# Side-chain swaps in a minibinder against a DUF2267 protein

The target is a DUF2267 domain-containing protein from Hyphomicrobiales.

Target sequence: MDELVTRLSTAAHIDAARATAAVKAILVFLDKEAPTDAVGDLMDALPGSRQALFDAKAENGEPEGFAGFGAMAAYHALTAVGLSGSEVQIVTKELLAHAREKAGEETVGRIVGSIPGLEAFI

Starting binder: SNNLSLPIADALERIVLDAVRPAIKARGLPGGDRAMRKARKAHDYLVRLFRENGLDDKADELIRRVAAQ

Predicted starting complex, target first:
């Protein structure tokens, strides 16, 4: 988590609190929209991510939005955190790149292939 | 300007159109009113997103494509 948060903060020029909120929002999105086994493999490769997901669910419950609309739901959730459109794009691309490095191409490919439109962020 | 790349804009457009088409086909069937409300909400959101990011041509095209369904 700390390495990922630092990477996003640097790439998007946002503070650590905003980067942490963005990671939590993306984890909640993936938990809802991606295959359970692929998300589990991803979180196994990202220390602290399961705790971050648990904390995010406790903080927000089930927020309304664009559930079932693939990458649009992620885009909307990240703007709700306070990110600009350009920051959303940078954060999403950098998070997926980090996930690929840590969890491998197969795991990220299963996630991206399961969510309409997410491939545009690679 | 550059807040929304064209590949991402195209992907979001496809998501919305893929929601609109089934919603129109479901009119008059159980769940069709909810499907139309969700598709309309997504359409309106994306039109606004396109205009806010300087993509007025894409917003106009989306409106025309939805109207043609």
């Amino acid at each position: 988590m700390d390495e990922l948060v630092t990477r996003l903060s640097t790439a998007a020029h946002i503070d650590a609190a905003r980067a942490t909120a963005a990671v939590k929002a993306i984890l909640v999105f993936l938990d809802k929209e991606a295959p359970t086994d692929a998300v589990g493999d991803l979180m196994d490769a990202l220390p602290g991510s399961r705790q971050a997901l648990f904390d995010a669910k406790a903080e927000n419950g089930e927020p309304e939005g664009f559930a079932g609309f693939g990458a649009m739901a992620a885009y909307h959730a990240l703007t709700a955190v306070g990110l600009s459109g350009s920051e959303v794009q940078i954060v999403t691309k950098e998070l997926l790149a980090h996930a690929r490095e840590k969890a491998g191409e197969e795991t990220v490919g299963r996630i991206v292939g399961s969510i309409p439109g997410l491939e545009a962020f690679i | 300007s550059n807040n929304l790349s064209l590949p991402i804009a195209d992907a979001l457009e496809r998501i919305v159109l893929d929601a609109v088409r089934p919603a129109i086909k479901a009119r008059g069937l159980p769940g069709g009113d909810r499907a139309m409300r969700k598709a309309r909400k997504a359409h309106d959101y994306l039109v606004r997103l396109f205009r806010e990011n300087g993509l007025d041509d894409k917003a106009d095209e989306l409106i025309r494509r939805v109207a043609a369904q």

Every structure and binding effect described here is computed rather than measured.

## L4S and I15M

The first design swaps L4S and I15M into the binder, and predicted binding is far weaker. Originally, loop residue L4 rests on target Y75, and I15 in helix 1 meets target F69 and P116. No reliable pose emerges, and neither swap can be blamed alone. The starting binder remains the template, the best design so far.

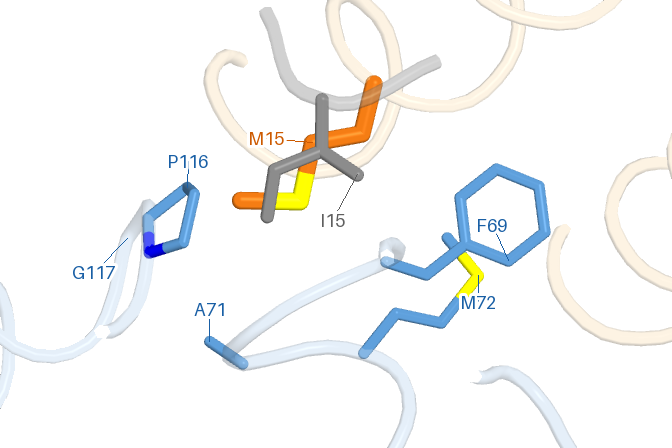
I15M near target F69, M72 and P116, with the old side chain gray, the new one orange and target residues blue. In every panel, a dashed line is a polar contact in that particular model; the text counts only contacts that most of the models share.

## I15F

I15F is strongly disfavored by the calculation. The binder cannot be placed with confidence, perhaps because a rigid ring does not fit where isoleucine meets target F69 and P116.

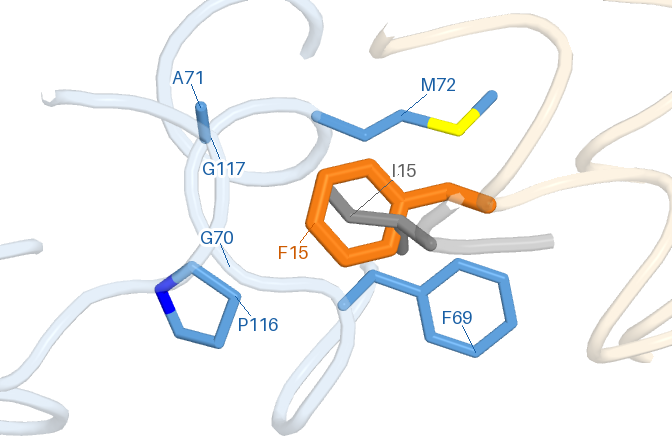
I15F near target F69, M72 and P116.

## I8T

With I8T in helix 1, predicted binding is greatly reduced. Isoleucine contacts target Q89, A120 and F121, whereas threonine keeps only F121. The smaller, polar side chain probably covers this largely hydrophobic patch poorly.

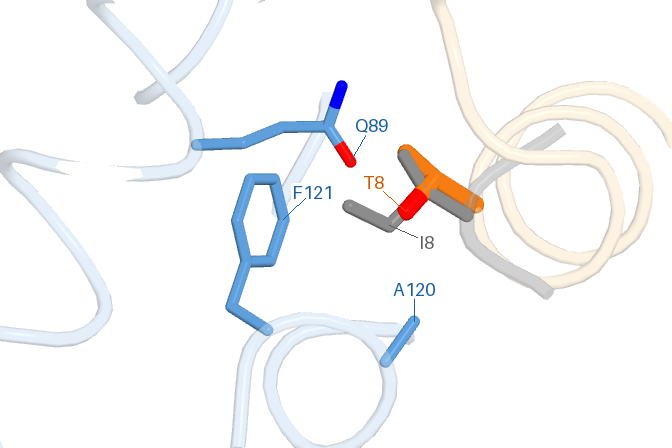
I8T beside target Q89, A120 and F121.

## K41E

The helix 2 swap K41E leaves predicted binding essentially unchanged, so the template stays. Lysine lies against target F66 and glutamate only grazes it, suggesting that neither this contact nor the positive charge is essential.

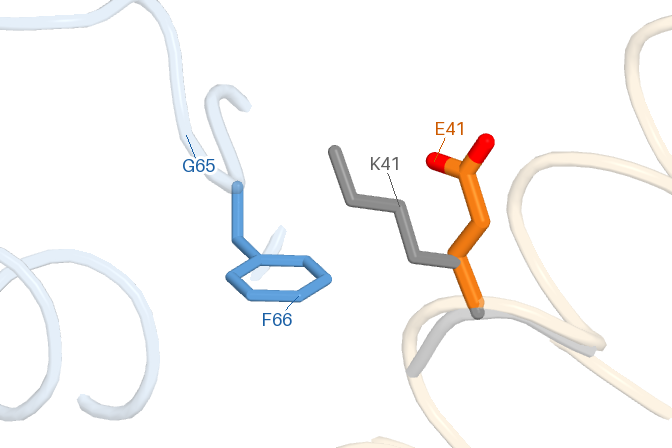
K41E beside target G65 and F66.

## N2Y and Y45N

A design with N2Y and Y45N is much less likely to bind, by the model. Loop residue N2 has no lasting contact, while Y45 in helix 2 sits against target F66, M72 and H76. Losing that ring is the likelier cause, but the swaps are not separated and the new pose is uncertain.

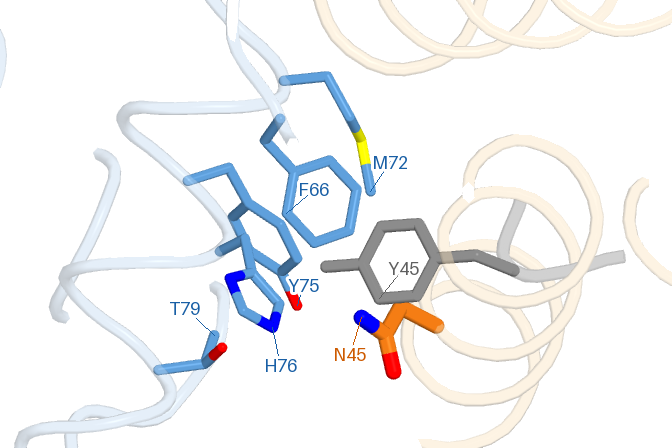
Y45N near target F66, M72 and H76.

## S5T and K41W

Together, S5T and K41W are predicted to destabilize the complex. In the binder's loop, T5 keeps the backbone hydrogen bond to target Q89, and W41 still meets target F66. Binder I15 gains target M72 while binder A42 loses F66, so the bulky tryptophan may disturb nearby packing, though its effect is not isolated.

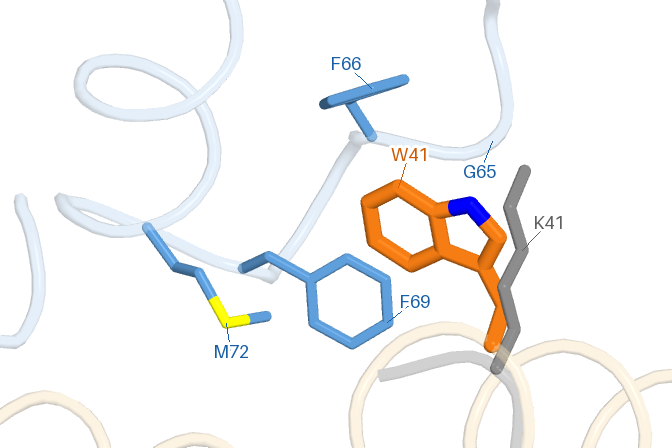
K41W near target G65, F66 and F69.

## A42M and Y45L

Predicted binding is weaker with A42M and Y45L in helix 2. Methionine extends beyond alanine's partners, target F66 and F69, to M72 and H76, while leucine gives up tyrosine's contact with F66. Binder L12 and K38 gain contacts, but L4 loses target Y75 and I15 loses target P116. The binder may be shifting away from useful packing.

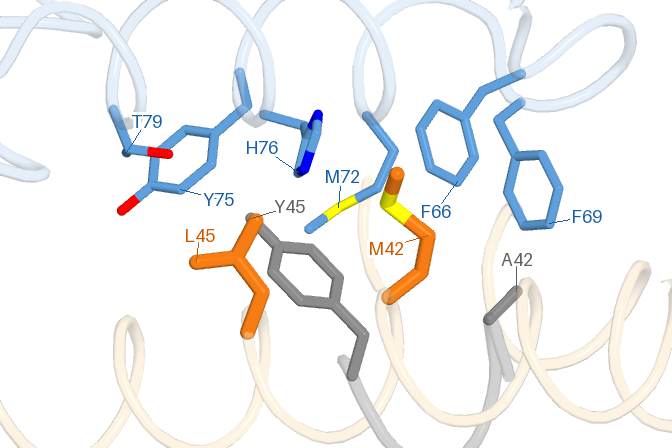
A42M and Y45L near target F66, F69, M72 and H76.

## R34E and Y45W

Predicted binding is stronger with R34E and Y45W, and both swaps enter the template. Position 34 in helix 2 makes no steady contact before or after. Tryptophan retains target F66, M72 and H76 and adds Y75, while binder I15 and A42 now reach M72. The broader ring plausibly covers this aromatic surface better, although R34E may contribute.

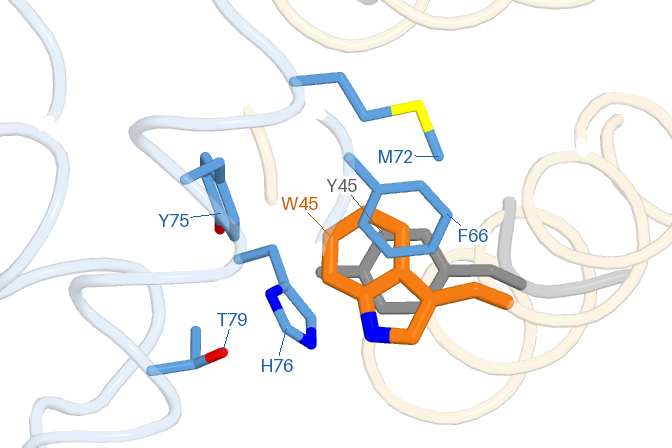
Y45W among target F66, M72, Y75 and H76.

## L46Y

L46Y in helix 2 is predicted to destabilize the complex severely. Leucine only brushes target M72, and the tyrosine design has no dependable pose. A large ring with a polar tip may crowd the interface or the binder's own core.

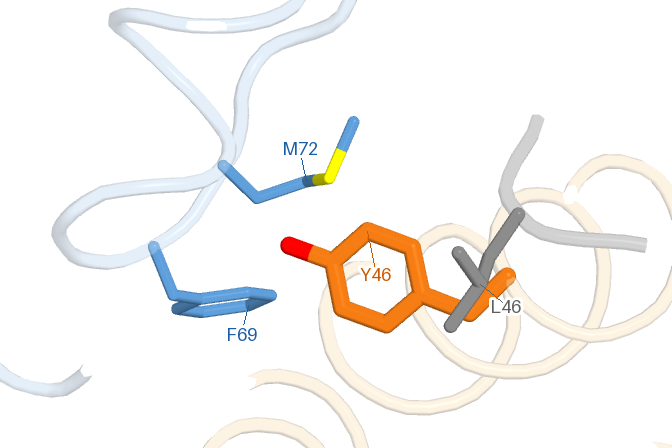
L46Y near target F69 and M72.

## I15L and K41H

The calculation strongly disfavors I15L with K41H. Leucine keeps target P116 but loses F69 and M72, and histidine stays on target F66 without lysine's hydrogen bond to the target E64 backbone. Binder K38 also leaves F69, and new contacts from binder N3 to target G85 and S86 do not compensate. Isoleucine's particular branching may matter, though K41H could share the cost.

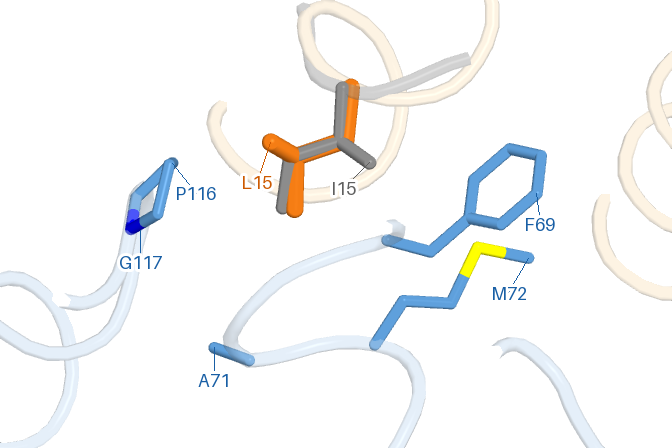
I15L near target F69, M72 and P116.

## L4A and E34N

Combining L4A and E34N reduces predicted binding. Alanine loses leucine's contact with target Y75, while binder position 34 still has no steady partner. The shortened loop side chain is therefore the more plausible cause.

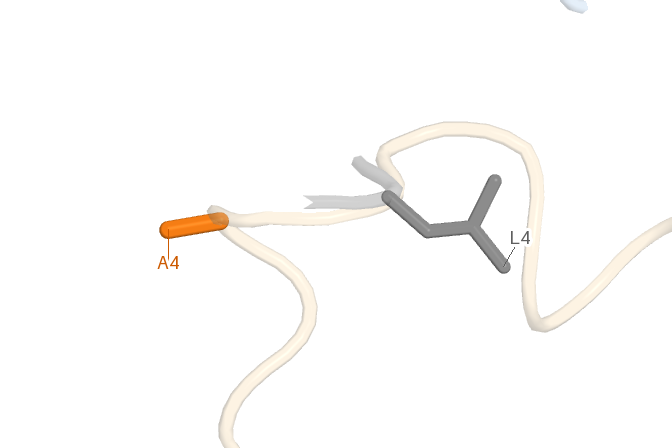
L4A, with the old binder laid onto the new pose.

## S1Q and P7D

With S1Q and P7D, the design is less likely to bind, by the model. The binder's first residue loses its backbone hydrogen bond to target S86, although binder N3 gains one there and touches target G85. Position 7 in helix 1 only skims target A120 either way. These contacts do not clearly explain the decline.

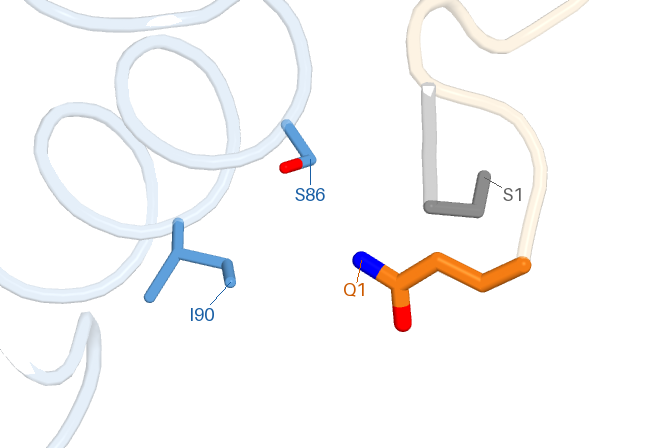
S1Q near target S86 and I90.

## F50L

F50L makes little difference to predicted binding and is not kept. Neither side chain at this helix 2 position steadily touches the target. Nearby, target M72 trades binder A42 for L46, apparently an even exchange.

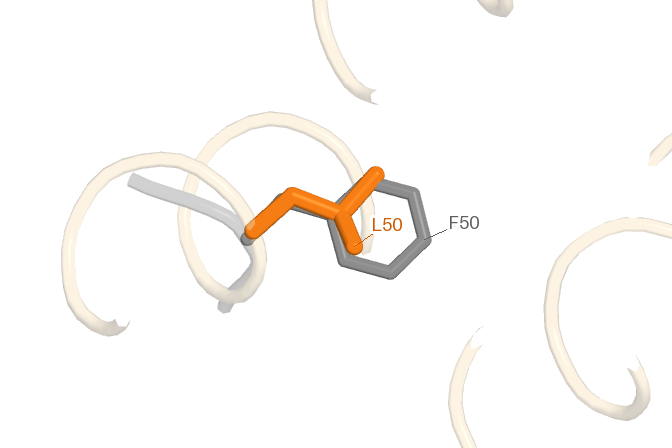
F50L, with no target residue close enough to draw.

## R37Y

After R37Y in helix 2, predicted binding is about the same, and the template stands. Both side chains make only glancing contact with target E64. Binder K41 loses target F66, again suggesting that this contact is dispensable.

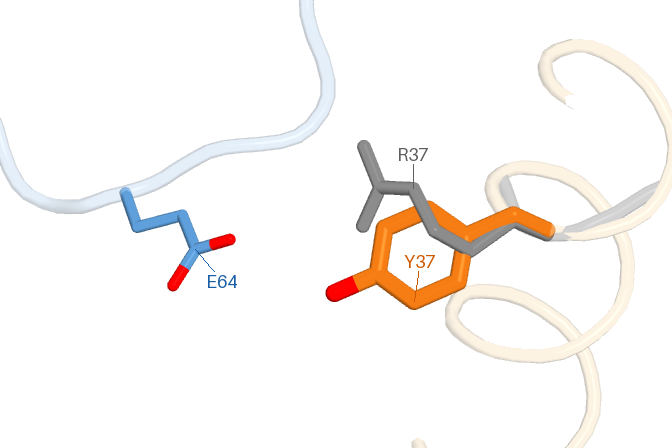
R37Y beside target E64.

## L12F

L12F in helix 1 is predicted to stabilize the complex and joins the template. Leucine contacts only target M72, whereas phenylalanine also reaches A71, Y75 and F121. The ring probably fills hydrophobic space that leucine leaves open, outweighing the lost contact between binder A42 and target M72.

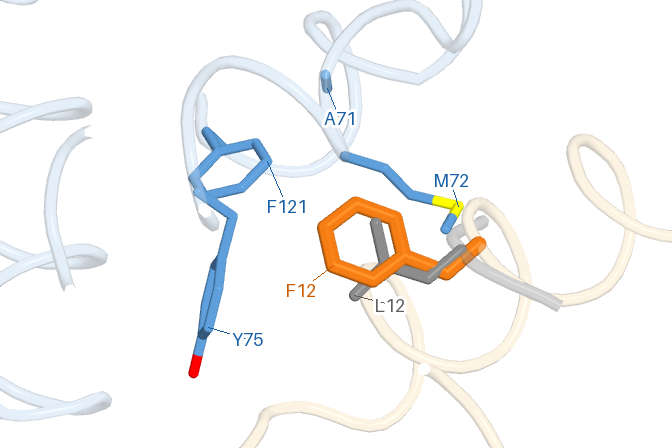
L12F among target A71, M72, Y75 and F121.

## K38E and L46V

The helix 2 pair K38E and L46V is neither favored nor disfavored by the calculation and is not kept. Glutamate rests on target F69 as lysine does, suggesting that charge matters little here. V46 picks up target M72 as binder V16 loses it.

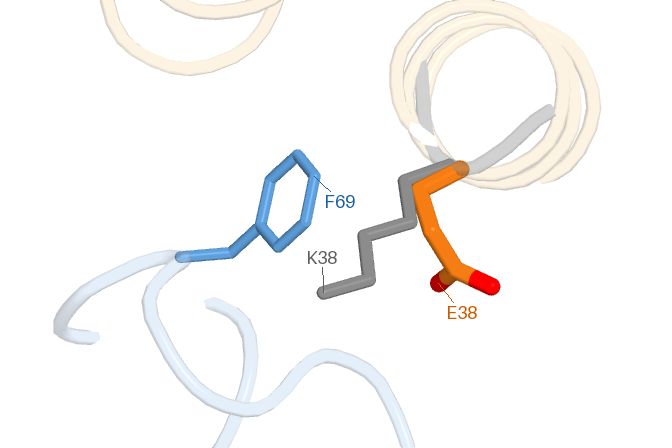
K38E beside target F69.

## K38E and H43K

Pairing K38E with H43K leaves predicted binding roughly level, and the template is retained. Glutamate now only grazes target F69, and binder position 43 has no steady contact in either form. The contact from position 38 thus appears to contribute little.

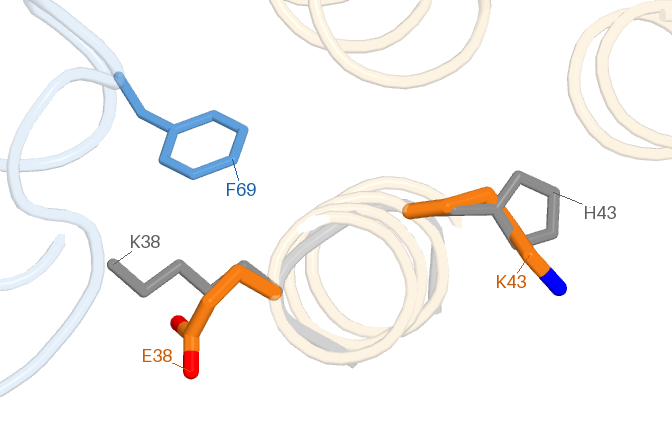
K38E and H43K, shown with target F69.

## F12Y and I15N

F12Y with I15N makes predicted binding far weaker. In the template, F12 meets target A71, M72, Y75 and F121, and I15 meets target F69, M72 and P116. Both swaps bring polar groups to this hydrophobic surface, where burial is probably costly, but no trustworthy pose emerges and their effects cannot be separated.

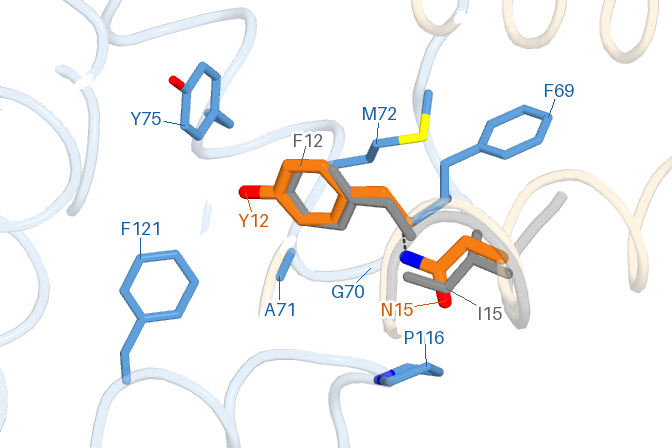
F12Y and I15N near target F69, M72, Y75, P116 and F121.

## L12F, R34E and Y45W combined

The best design overall carries L12F, R34E and Y45W. Its predicted binding is stronger than that of the starting binder, and its interface is modelled with confidence.

Final binder: SNNLSLPIADAFERIVLDAVRPAIKARGLPGGDEAMRKARKAHDWLVRLFRENGLDDKADELIRRVAAQ

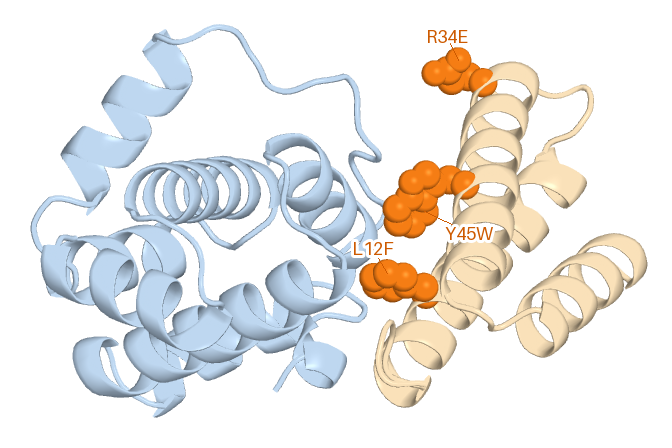
The final complex, with the target pale blue, the binder pale orange and side chains that differ from the start as orange spheres.

## What the predictions favor

The predictions favor a closely fitted hydrophobic face around target M72 and the aromatic residues F66, F69, Y75 and F121. Binder positions 8, 12, 15 and 45 appear to carry the interface. Single swaps support isoleucine over threonine at 8 and phenylalanine over leucine at 12. Isoleucine is preferred at 15, where every design replacing it fares far worse. Tryptophan at 45 and leucine at 4, both reaching target Y75, are favored too, though only paired swaps support them.

Binder positions 37, 38, 43 and 50 tolerate the swaps tried, as does 41 with glutamate. The calculations argue against polar side chains within the hydrophobic face, smaller residues at 4 or 45, phenylalanine at 15 and tyrosine at 46. Added bulk seems to help only where there is room for it, as at 12 and 45.